# Designing a minibinder for Plasmodium alpha-tubulin N-acetyltransferase

A tyrosine on a strand of Plasmodium alpha-tubulin N-acetyltransferase, the target here, lies against both helices of a 75-residue minibinder. All structures are computed, and the effect of each substitution is inferred from the modelled interface rather than measured.

Target sequence: MKCVPSNKPPGEIKQLQIKKFTRDDLLFRRLENDVHKISHLSSKDQKLYGVLTSLVNIMDNDYKLYCLTHQNNLIGILKIGTKNLYLYDKKKLHYRSCTCVLDFYIMKDFQKRGLGIELFNCMLRDNTISPSNLCYDNPSYKMQNFLKKYFAPCNLIKQPNNFVTFDNYFV

Starting binder: MSPGYKEAKNVMGNIFKQAIEQLEAGEEDPDDADELLDAYKVLRKQVPKKERKEFDKLYKKHMKEFKKVEKRVKQ

A model of the two together, with the target as the first chain:
Amino acid sequence: MKCVPSNKPPGEIKQLQIKKFTRDDLLFRRLENDVHKISHLSSKDQKLYGVLTSLVNIMDNDYKLYCLTHQNNLIGILKIGTKNLYLYDKKKLHYRSCTCVLDFYIMKDFQKRGLGIELFNCMLRDNTISPSNLCYDNPSYKMQNFLKKYFAPCNLIKQPNNFVTFDNYFV
Amino acid sequence: MSPGYKEAKNVMGNIFKQAIEQLEAGEEDPDDADELLDAYKVLRKQVPKKERKEFDKLYKKHMKEFKKVEKRVKQ
Repeated sequence: MKCVPSNKPPGEIKQLQIKKFTRDDLLFRRLENDVHKISHLSSKDQKLYGVLTSLVNIMDNDYKLYCLTHQNNLIGILKIGTKNLYLYDKKKLHYRSCTCVLDFYIMKDFQKRGLGIELFNCMLRDNTISPSNLCYDNPSYKMQNFLKKYFAPCNLIKQPNNFVTFDNYFV
Repeated sequence: MSPGYKEAKNVMGNIFKQAIEQLEAGEEDPDDADELLDAYKVLRKQVPKKERKEFDKLYKKHMKEFKKVEKRVKQ
């Protein structure tokens, strides 16, 4: 599925495409090498052990993968999925099914051009969901700064499970 | 131990650690013993029955430590 670009300056959205893939998409298998390559770059840049995103990971867990391409080259990914999580609301612990941001990466050469917000907004529209209704899996300082930049005012709360939510998640 | 126990144990440890840090930092409205008990009850529901006795022992150890810090801070 292809999302419509937001209303941005013409030079930034030209030749950009965002496509959603799930385990039901036959063409997804053709992206395996590209996804593995960008996931490896993500892990290297974030200094992680191992990669967060792979074809097997998406097939086994029924995640959604939003792929940003520039001139048919994969330059960004955004992975979401559903997880049962323990979350705090004003000193009360809950256990509930949550929509989670599990991986989000734009290749270095394409960062700081508003492409991350284009990809993220496409995901929000496709799921009819607010950024304050998502759980963020161990977000980097770059990811936290991204959220503060684009969705201010925003106060982020560290949950007891390495996930982060907005302070108004339960509103 | 099972994955359910392992997750519940880790979350319980983090909750008590945060509550103790709130007390030591002098925060205005730190978690109290009743709120920590309620959190333990939520966690316990997801712990397999055969592991609950061990989980309850761990809770008692955490609560004892919390009350010791609470008493020290209120002096």

That tyrosine is the target's Tyr86. Its Tyr88, Leu93 and Tyr95 also lie on strands, while Lys91, Pro160 and Asn161 lie in loops. Every substitution is in the binder, and each candidate is compared with the parent sequence, meaning the best design so far.

## The helices over Tyr86 and Pro160

Problem: Is a candidate with valine 11 to leucine, in the first helix, expected to keep, gain or lose binding?

Solution: It is likely to lose a great deal. Val11 rests against the target's Tyr86 and Pro160, but with leucine the model finds no reliable docking. The larger side chain may not fit between those rings.

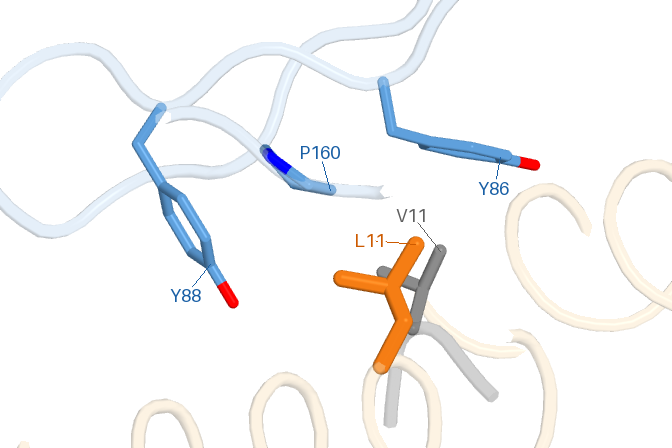
Valine 11 to leucine near Tyr86, Tyr88 and Pro160, with the old side chain gray, the new one orange and target residues blue. Here and below, any dashes link polar atoms that lie close in one sampled model; the text goes by what most predictions agree on, which may be fewer bonds.

Problem: Does glutamate 7 to glutamine, in the first helix, reduce the binder's hold?

Solution: Yes, the predicted hold falls sharply. Glu7 lies against the target's Tyr86, and the candidate has no dependable placement. Glutamine keeps the shape while removing the charge, and that single contact does not explain the loss.

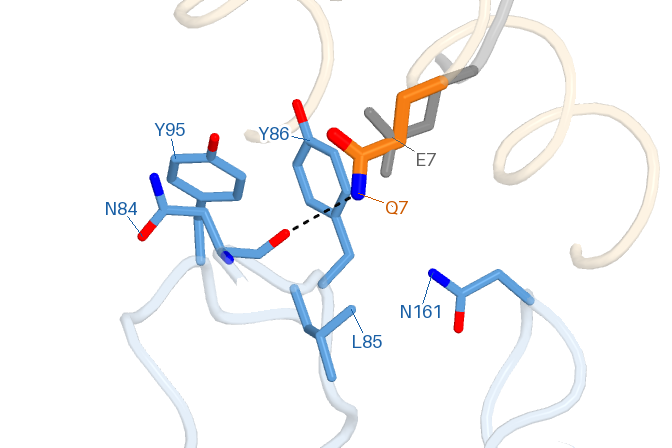
Glutamate 7 to glutamine near the target's Asn84, Tyr86 and Asn161.

Problem: Verdict on valine 11 to glycine, leucine 43 to arginine and glutamine 46 to isoleucine together?

Solution: Highly detrimental, by prediction. All three original residues touch the target's Tyr86, with second-helix Leu43 also reaching its Leu93 and Gln46 its Tyr95. No convincing complex remains. Glycine removes a side chain and arginine brings charge to a nonpolar patch, but the blame cannot be divided.

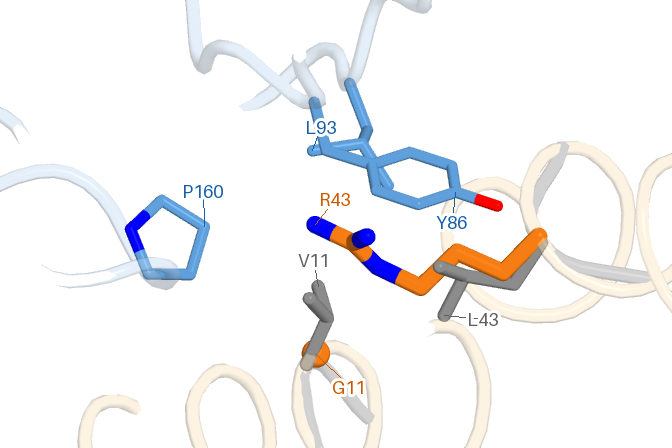
Leucine 43 to arginine and valine 11 to glycine, overlaid on the parent's pose near the target's Tyr86, Leu93 and Pro160.

Problem: Should isoleucine 15 to threonine, in the first helix, keep, gain or lose binding?

Solution: A large loss is expected. Ile15 nestles among the target's Tyr88, Leu93 and Pro160, whereas the candidate cannot be placed reliably. Threonine, smaller and more polar, probably covers this patch poorly.

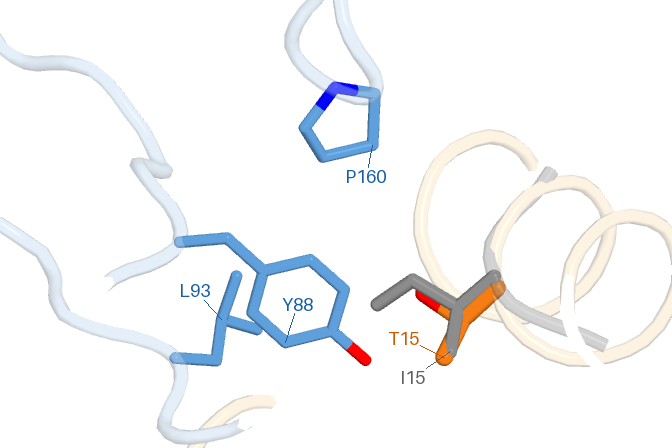
Isoleucine 15 to threonine, overlaid on the parent's pose near the target's Tyr88, Leu93 and Pro160.

## Around Tyr95 and Tyr88

Problem: Does glutamine 46 to arginine, in the second helix, weaken the hold?

Solution: No, the predicted hold becomes firmer. Gln46 touches the target's Tyr86 and Tyr95, while Arg46 touches only Tyr95. Elsewhere, the binder's Asp31 gains packing and a hydrogen bond with the target's Tyr88. Arginine's flat, charged tip may suit the Tyr95 ring. This candidate becomes the parent sequence.

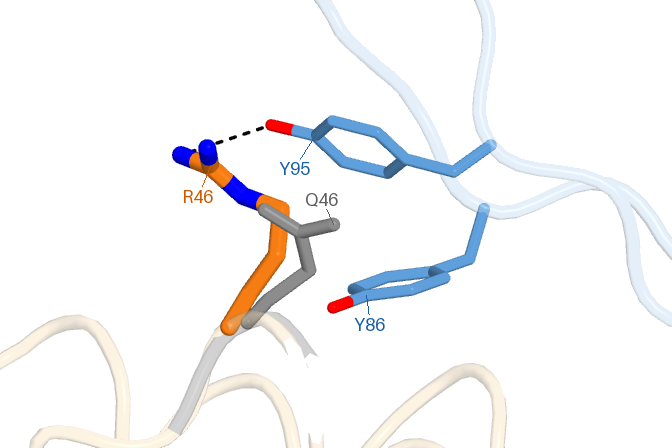
Glutamine 46 to arginine beside the target's Tyr86 and Tyr95.

Problem: Verdict on isoleucine 15 to arginine?

Solution: Roughly neutral in the model. Arg15 keeps the target's Tyr88, gives up its Leu93 and Pro160, and hydrogen-bonds to its Lys91 backbone. The binder's Glu7 gains a hydrogen bond to the target's Asn161, but Val11 loses Tyr86, and Asn14 loses its packing and backbone hydrogen bond with Pro160. Gains and losses appear to cancel, and the parent keeps Ile15.

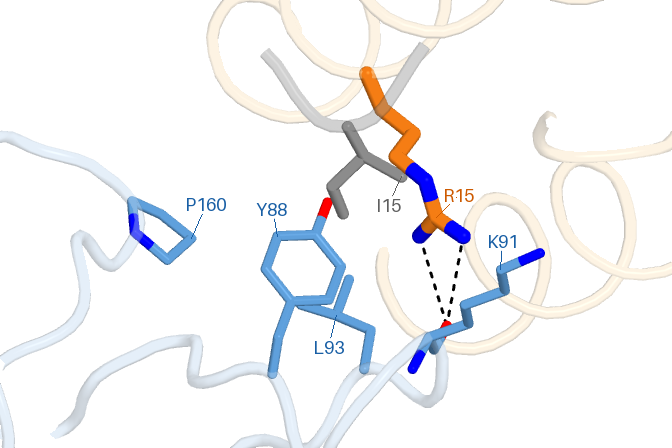
Isoleucine 15 to arginine among the target's Tyr88, Lys91, Leu93 and Pro160.

Problem: Is arginine 46 to alanine expected to keep, gain or lose binding?

Solution: It is likely to lose much of it. Arg46 lies on the target's Tyr95, whereas Ala46 only grazes Tyr86. A methyl group seems too short to reach the Tyr95 ring.

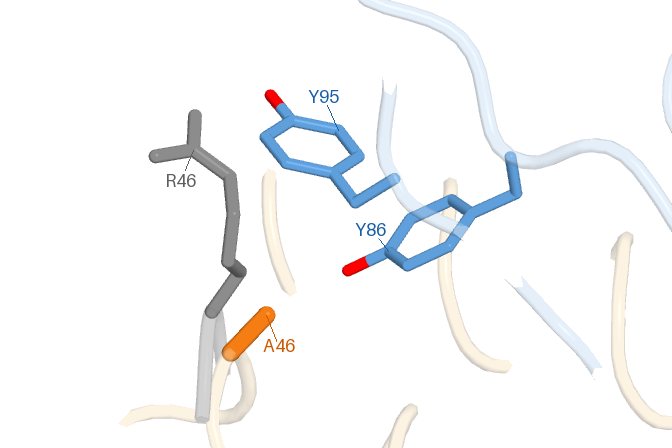
Arginine 46 to alanine beside the target's Tyr86 and Tyr95.

Problem: With Arg46 in the parent, does isoleucine 15 to threonine reduce the hold?

Solution: Yes, the predicted hold is greatly reduced. Thr15 retains the target's Tyr88 but misses Leu93 and Pro160, and the binder's Asp31 loses its hold on Tyr88. Arginine also gives up Leu93 and Pro160, but its length allows a compensating hydrogen bond, which threonine presumably cannot reach.

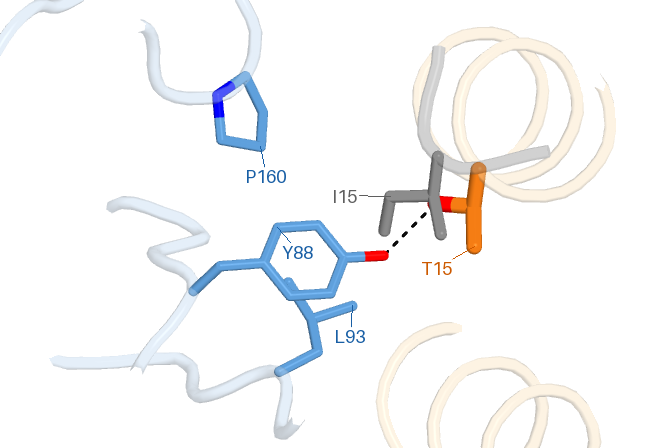
Isoleucine 15 to threonine near the target's Tyr88, Leu93 and Pro160.

## From Lys91 to Tyr95

Problem: Verdict on glutamate 7 to aspartate, glutamate 35 to asparagine and leucine 43 to phenylalanine together?

Solution: Predicted to be very detrimental. The model no longer settles on a complex. The candidate shortens one Tyr86 contact, enlarges another, and removes the charge that second-helix Glu35 uses in a salt bridge with the target's Lys91. Any of these could contribute.

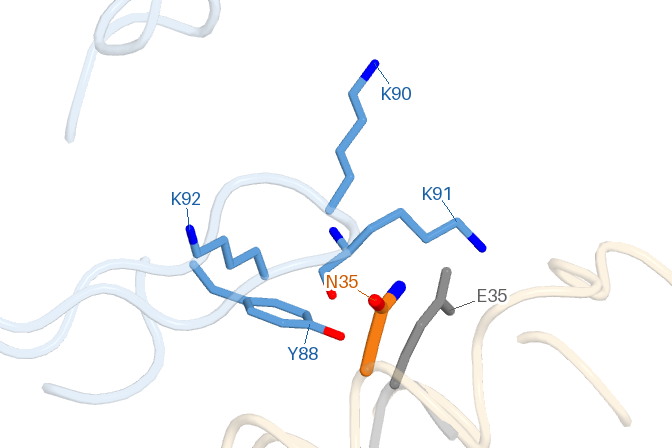
Glutamate 35 to asparagine, overlaid on the parent's pose near the target's Tyr88, Lys90, Lys91 and Lys92.

Problem: Should arginine 46 to lysine keep, gain or lose binding?

Solution: It is likely to lose binding. Lys46 touches the target's Tyr86 as well as Tyr95, but at the target's Lys91 the binder loses Asp29's salt bridge and Glu35's packing. Positive charge alone seems insufficient, so arginine's flat shape may matter.

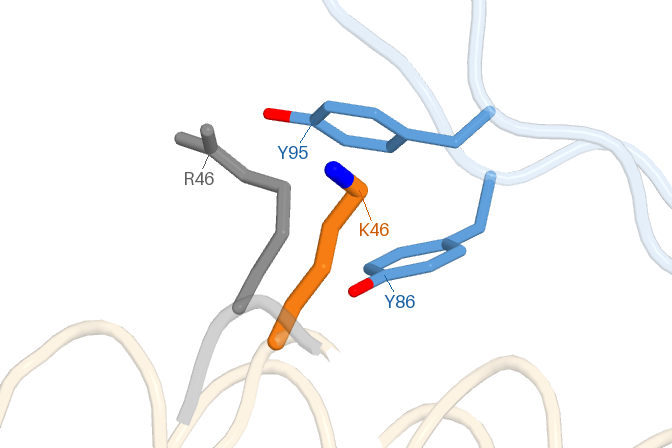
Arginine 46 to lysine beside the target's Tyr86 and Tyr95.

Problem: Do glutamate 7 to serine, aspartate 31 to glutamate and arginine 46 to asparagine together loosen the hold?

Solution: Yes, severely, according to the model. The original residues meet the target's Tyr86, Tyr88 and Tyr95 respectively, and the candidate has no trustworthy docking. Shortening residue 46 echoes the alanine result, though its share is not isolated.

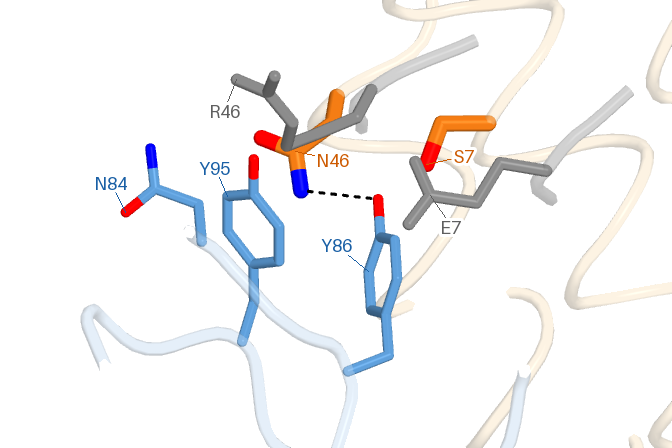
Arginine 46 to asparagine and glutamate 7 to serine near the target's Asn84, Tyr86 and Tyr95.

Problem: Verdict on leucine 43 to lysine?

Solution: Strongly detrimental, as computed. Leu43 sits against the target's Tyr86 and Leu93, and lysine leaves the binder's placement uncertain. Burying a charge against this greasy surface is probably costly.

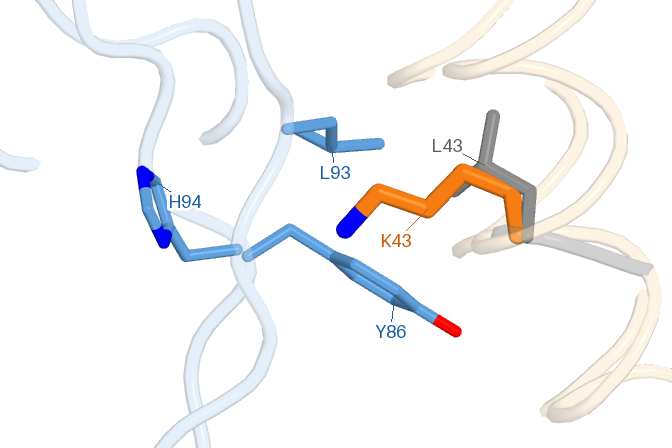
Leucine 43 to lysine, overlaid on the parent's pose near the target's Tyr86, Leu93 and His94.

Problem: Is glutamate 35 to tyrosine expected to keep, gain or lose binding?

Solution: It is likely to gain binding. Tyr35 gives up glutamate's salt bridge but still lies against the target's Lys91. The binder's Asp32 now forms a salt bridge with that lysine, while Asp31 leaves the target's Tyr88. Plausibly, the ring covers lysine's hydrocarbon stem while aspartate pairs with its tip. Tyr35 joins the parent sequence.

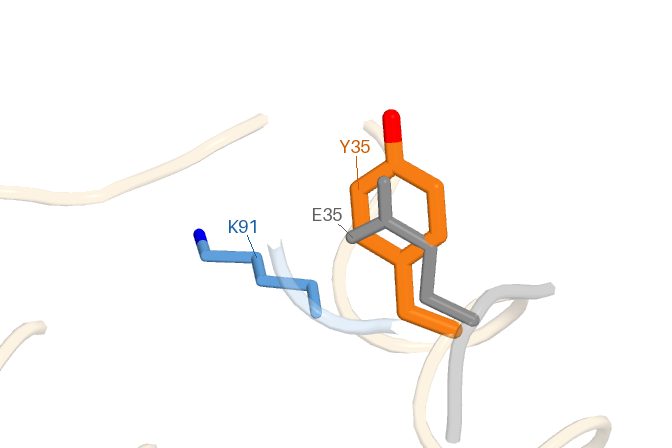
Glutamate 35 to tyrosine beside the target's Lys91.

## Along Tyr86 and the neighboring loop

Problem: Do glutamate 7 to glutamine, asparagine 10 to leucine and leucine 43 to methionine together reduce the hold?

Solution: No, the predicted hold strengthens. Where Glu7 only touches the target's Tyr86, Gln7 hydrogen-bonds to the Asn84 and Tyr86 backbones and to Asn161, and packs against Leu85, Tyr86 and Asn161. In the first helix, Leu10 rests on Asn161, which Asn10 only brushes. Met43 keeps leucine's partners. The binder's Val11 also gains Asn161, and its Val42 and Arg46 gain Tyr86.

Glutamine's amide can both donate and accept hydrogen bonds, which suits exposed backbone. Yet the same substitution alone fares poorly in the starting design, so context appears to matter and no single change earns the credit. All three enter the parent sequence.

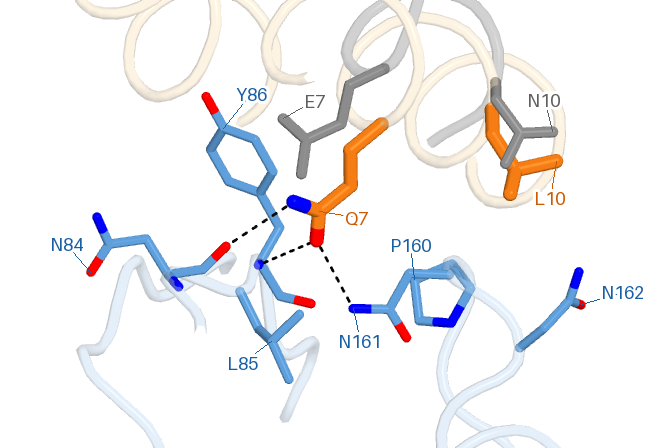
Glutamate 7 to glutamine and asparagine 10 to leucine near the target's Asn84, Leu85, Tyr86 and Asn161.

Problem: Verdict on methionine 43 to valine?

Solution: Detrimental, by prediction. Val43 keeps the target's Tyr86 but loses Leu93, and the binder's Gln7 loses Leu85 and Asn161, including the hydrogen bond to the latter. Valine is nonpolar but apparently too short to span the patch.

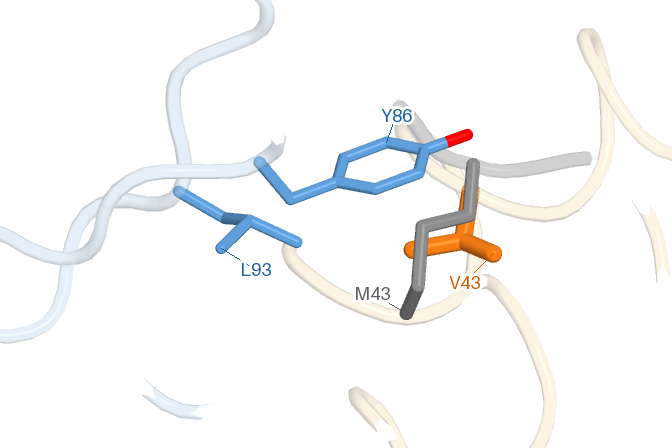
Methionine 43 to valine beside the target's Tyr86 and Leu93.

Problem: Should leucine 10 to glutamine keep, gain or lose binding?

Solution: A steep loss is expected. Leu10 leans on the target's Asn161, and with glutamine no credible complex emerges. Nonpolar packing may suit this spot despite the polar partner, although one contact hardly explains so large an effect.

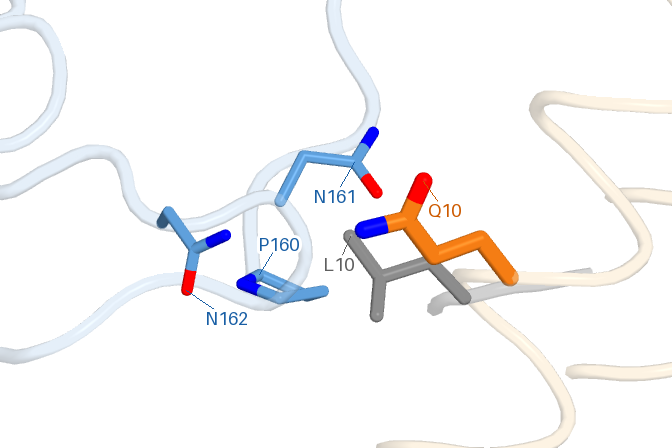
Leucine 10 to glutamine near the target's Pro160, Asn161 and Asn162.

Problem: Does alanine 8 to proline, in the first helix, weaken the hold?

Solution: Yes, the modelled hold drops greatly. Ala8 only skims the target's Tyr86, and Pro8 makes no consistent contact. The binder shifts, and its Arg46 loses Tyr86. Proline lacks a backbone amide hydrogen and may distort the helix beside Gln7.

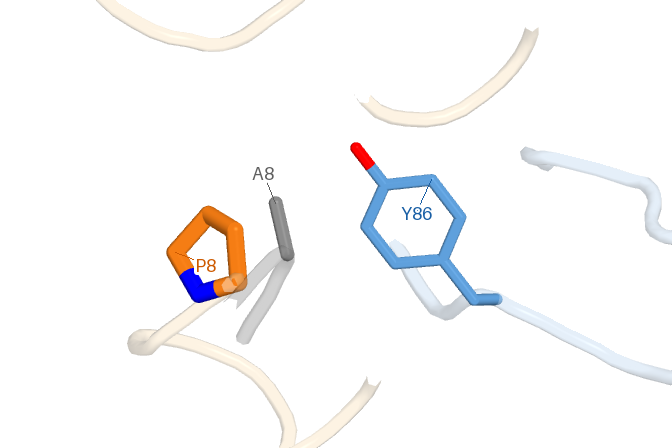
Alanine 8 to proline beside the target's Tyr86.

## What the target wants

The best design carries Gln7, Leu10, Tyr35, Met43 and Arg46. Its interface is modelled with confidence, and it is predicted to bind far better than the start.

Final binder: MSPGYKQAKLVMGNIFKQAIEQLEAGEEDPDDADYLLDAYKVMRKRVPKKERKEFDKLYKKHMKEFKKVEKRVKQ

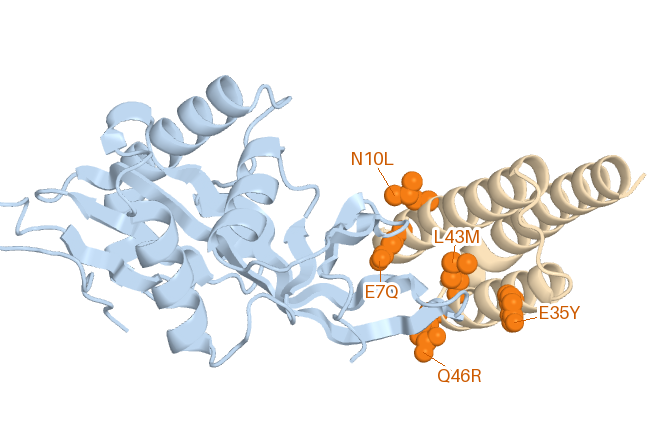
The final complex, with the target pale blue, the binder pale orange and side chains that differ from the start as orange spheres.

The predictions favor a nonpolar core over the target's Tyr86, Leu93 and Pro160: compact valine at binder position 11, isoleucine at 15 (arginine is tolerated), and methionine or leucine at 43, supported by Ala39 and Val42. Around that core, they favor arginine at 46 against the target's Tyr95, and tyrosine at 35 against its Lys91, with the binder's Asp29 and Asp32 supplying salt bridges. Glutamine at 7 bonds to the target's strand backbone and Asn161, but is favored only in the combination that includes Leu10 and Met43.

The predictions argue against proline at binder position 8, glutamine at 10, leucine at 11, threonine at 15, lysine or valine at 43, and alanine or lysine at 46.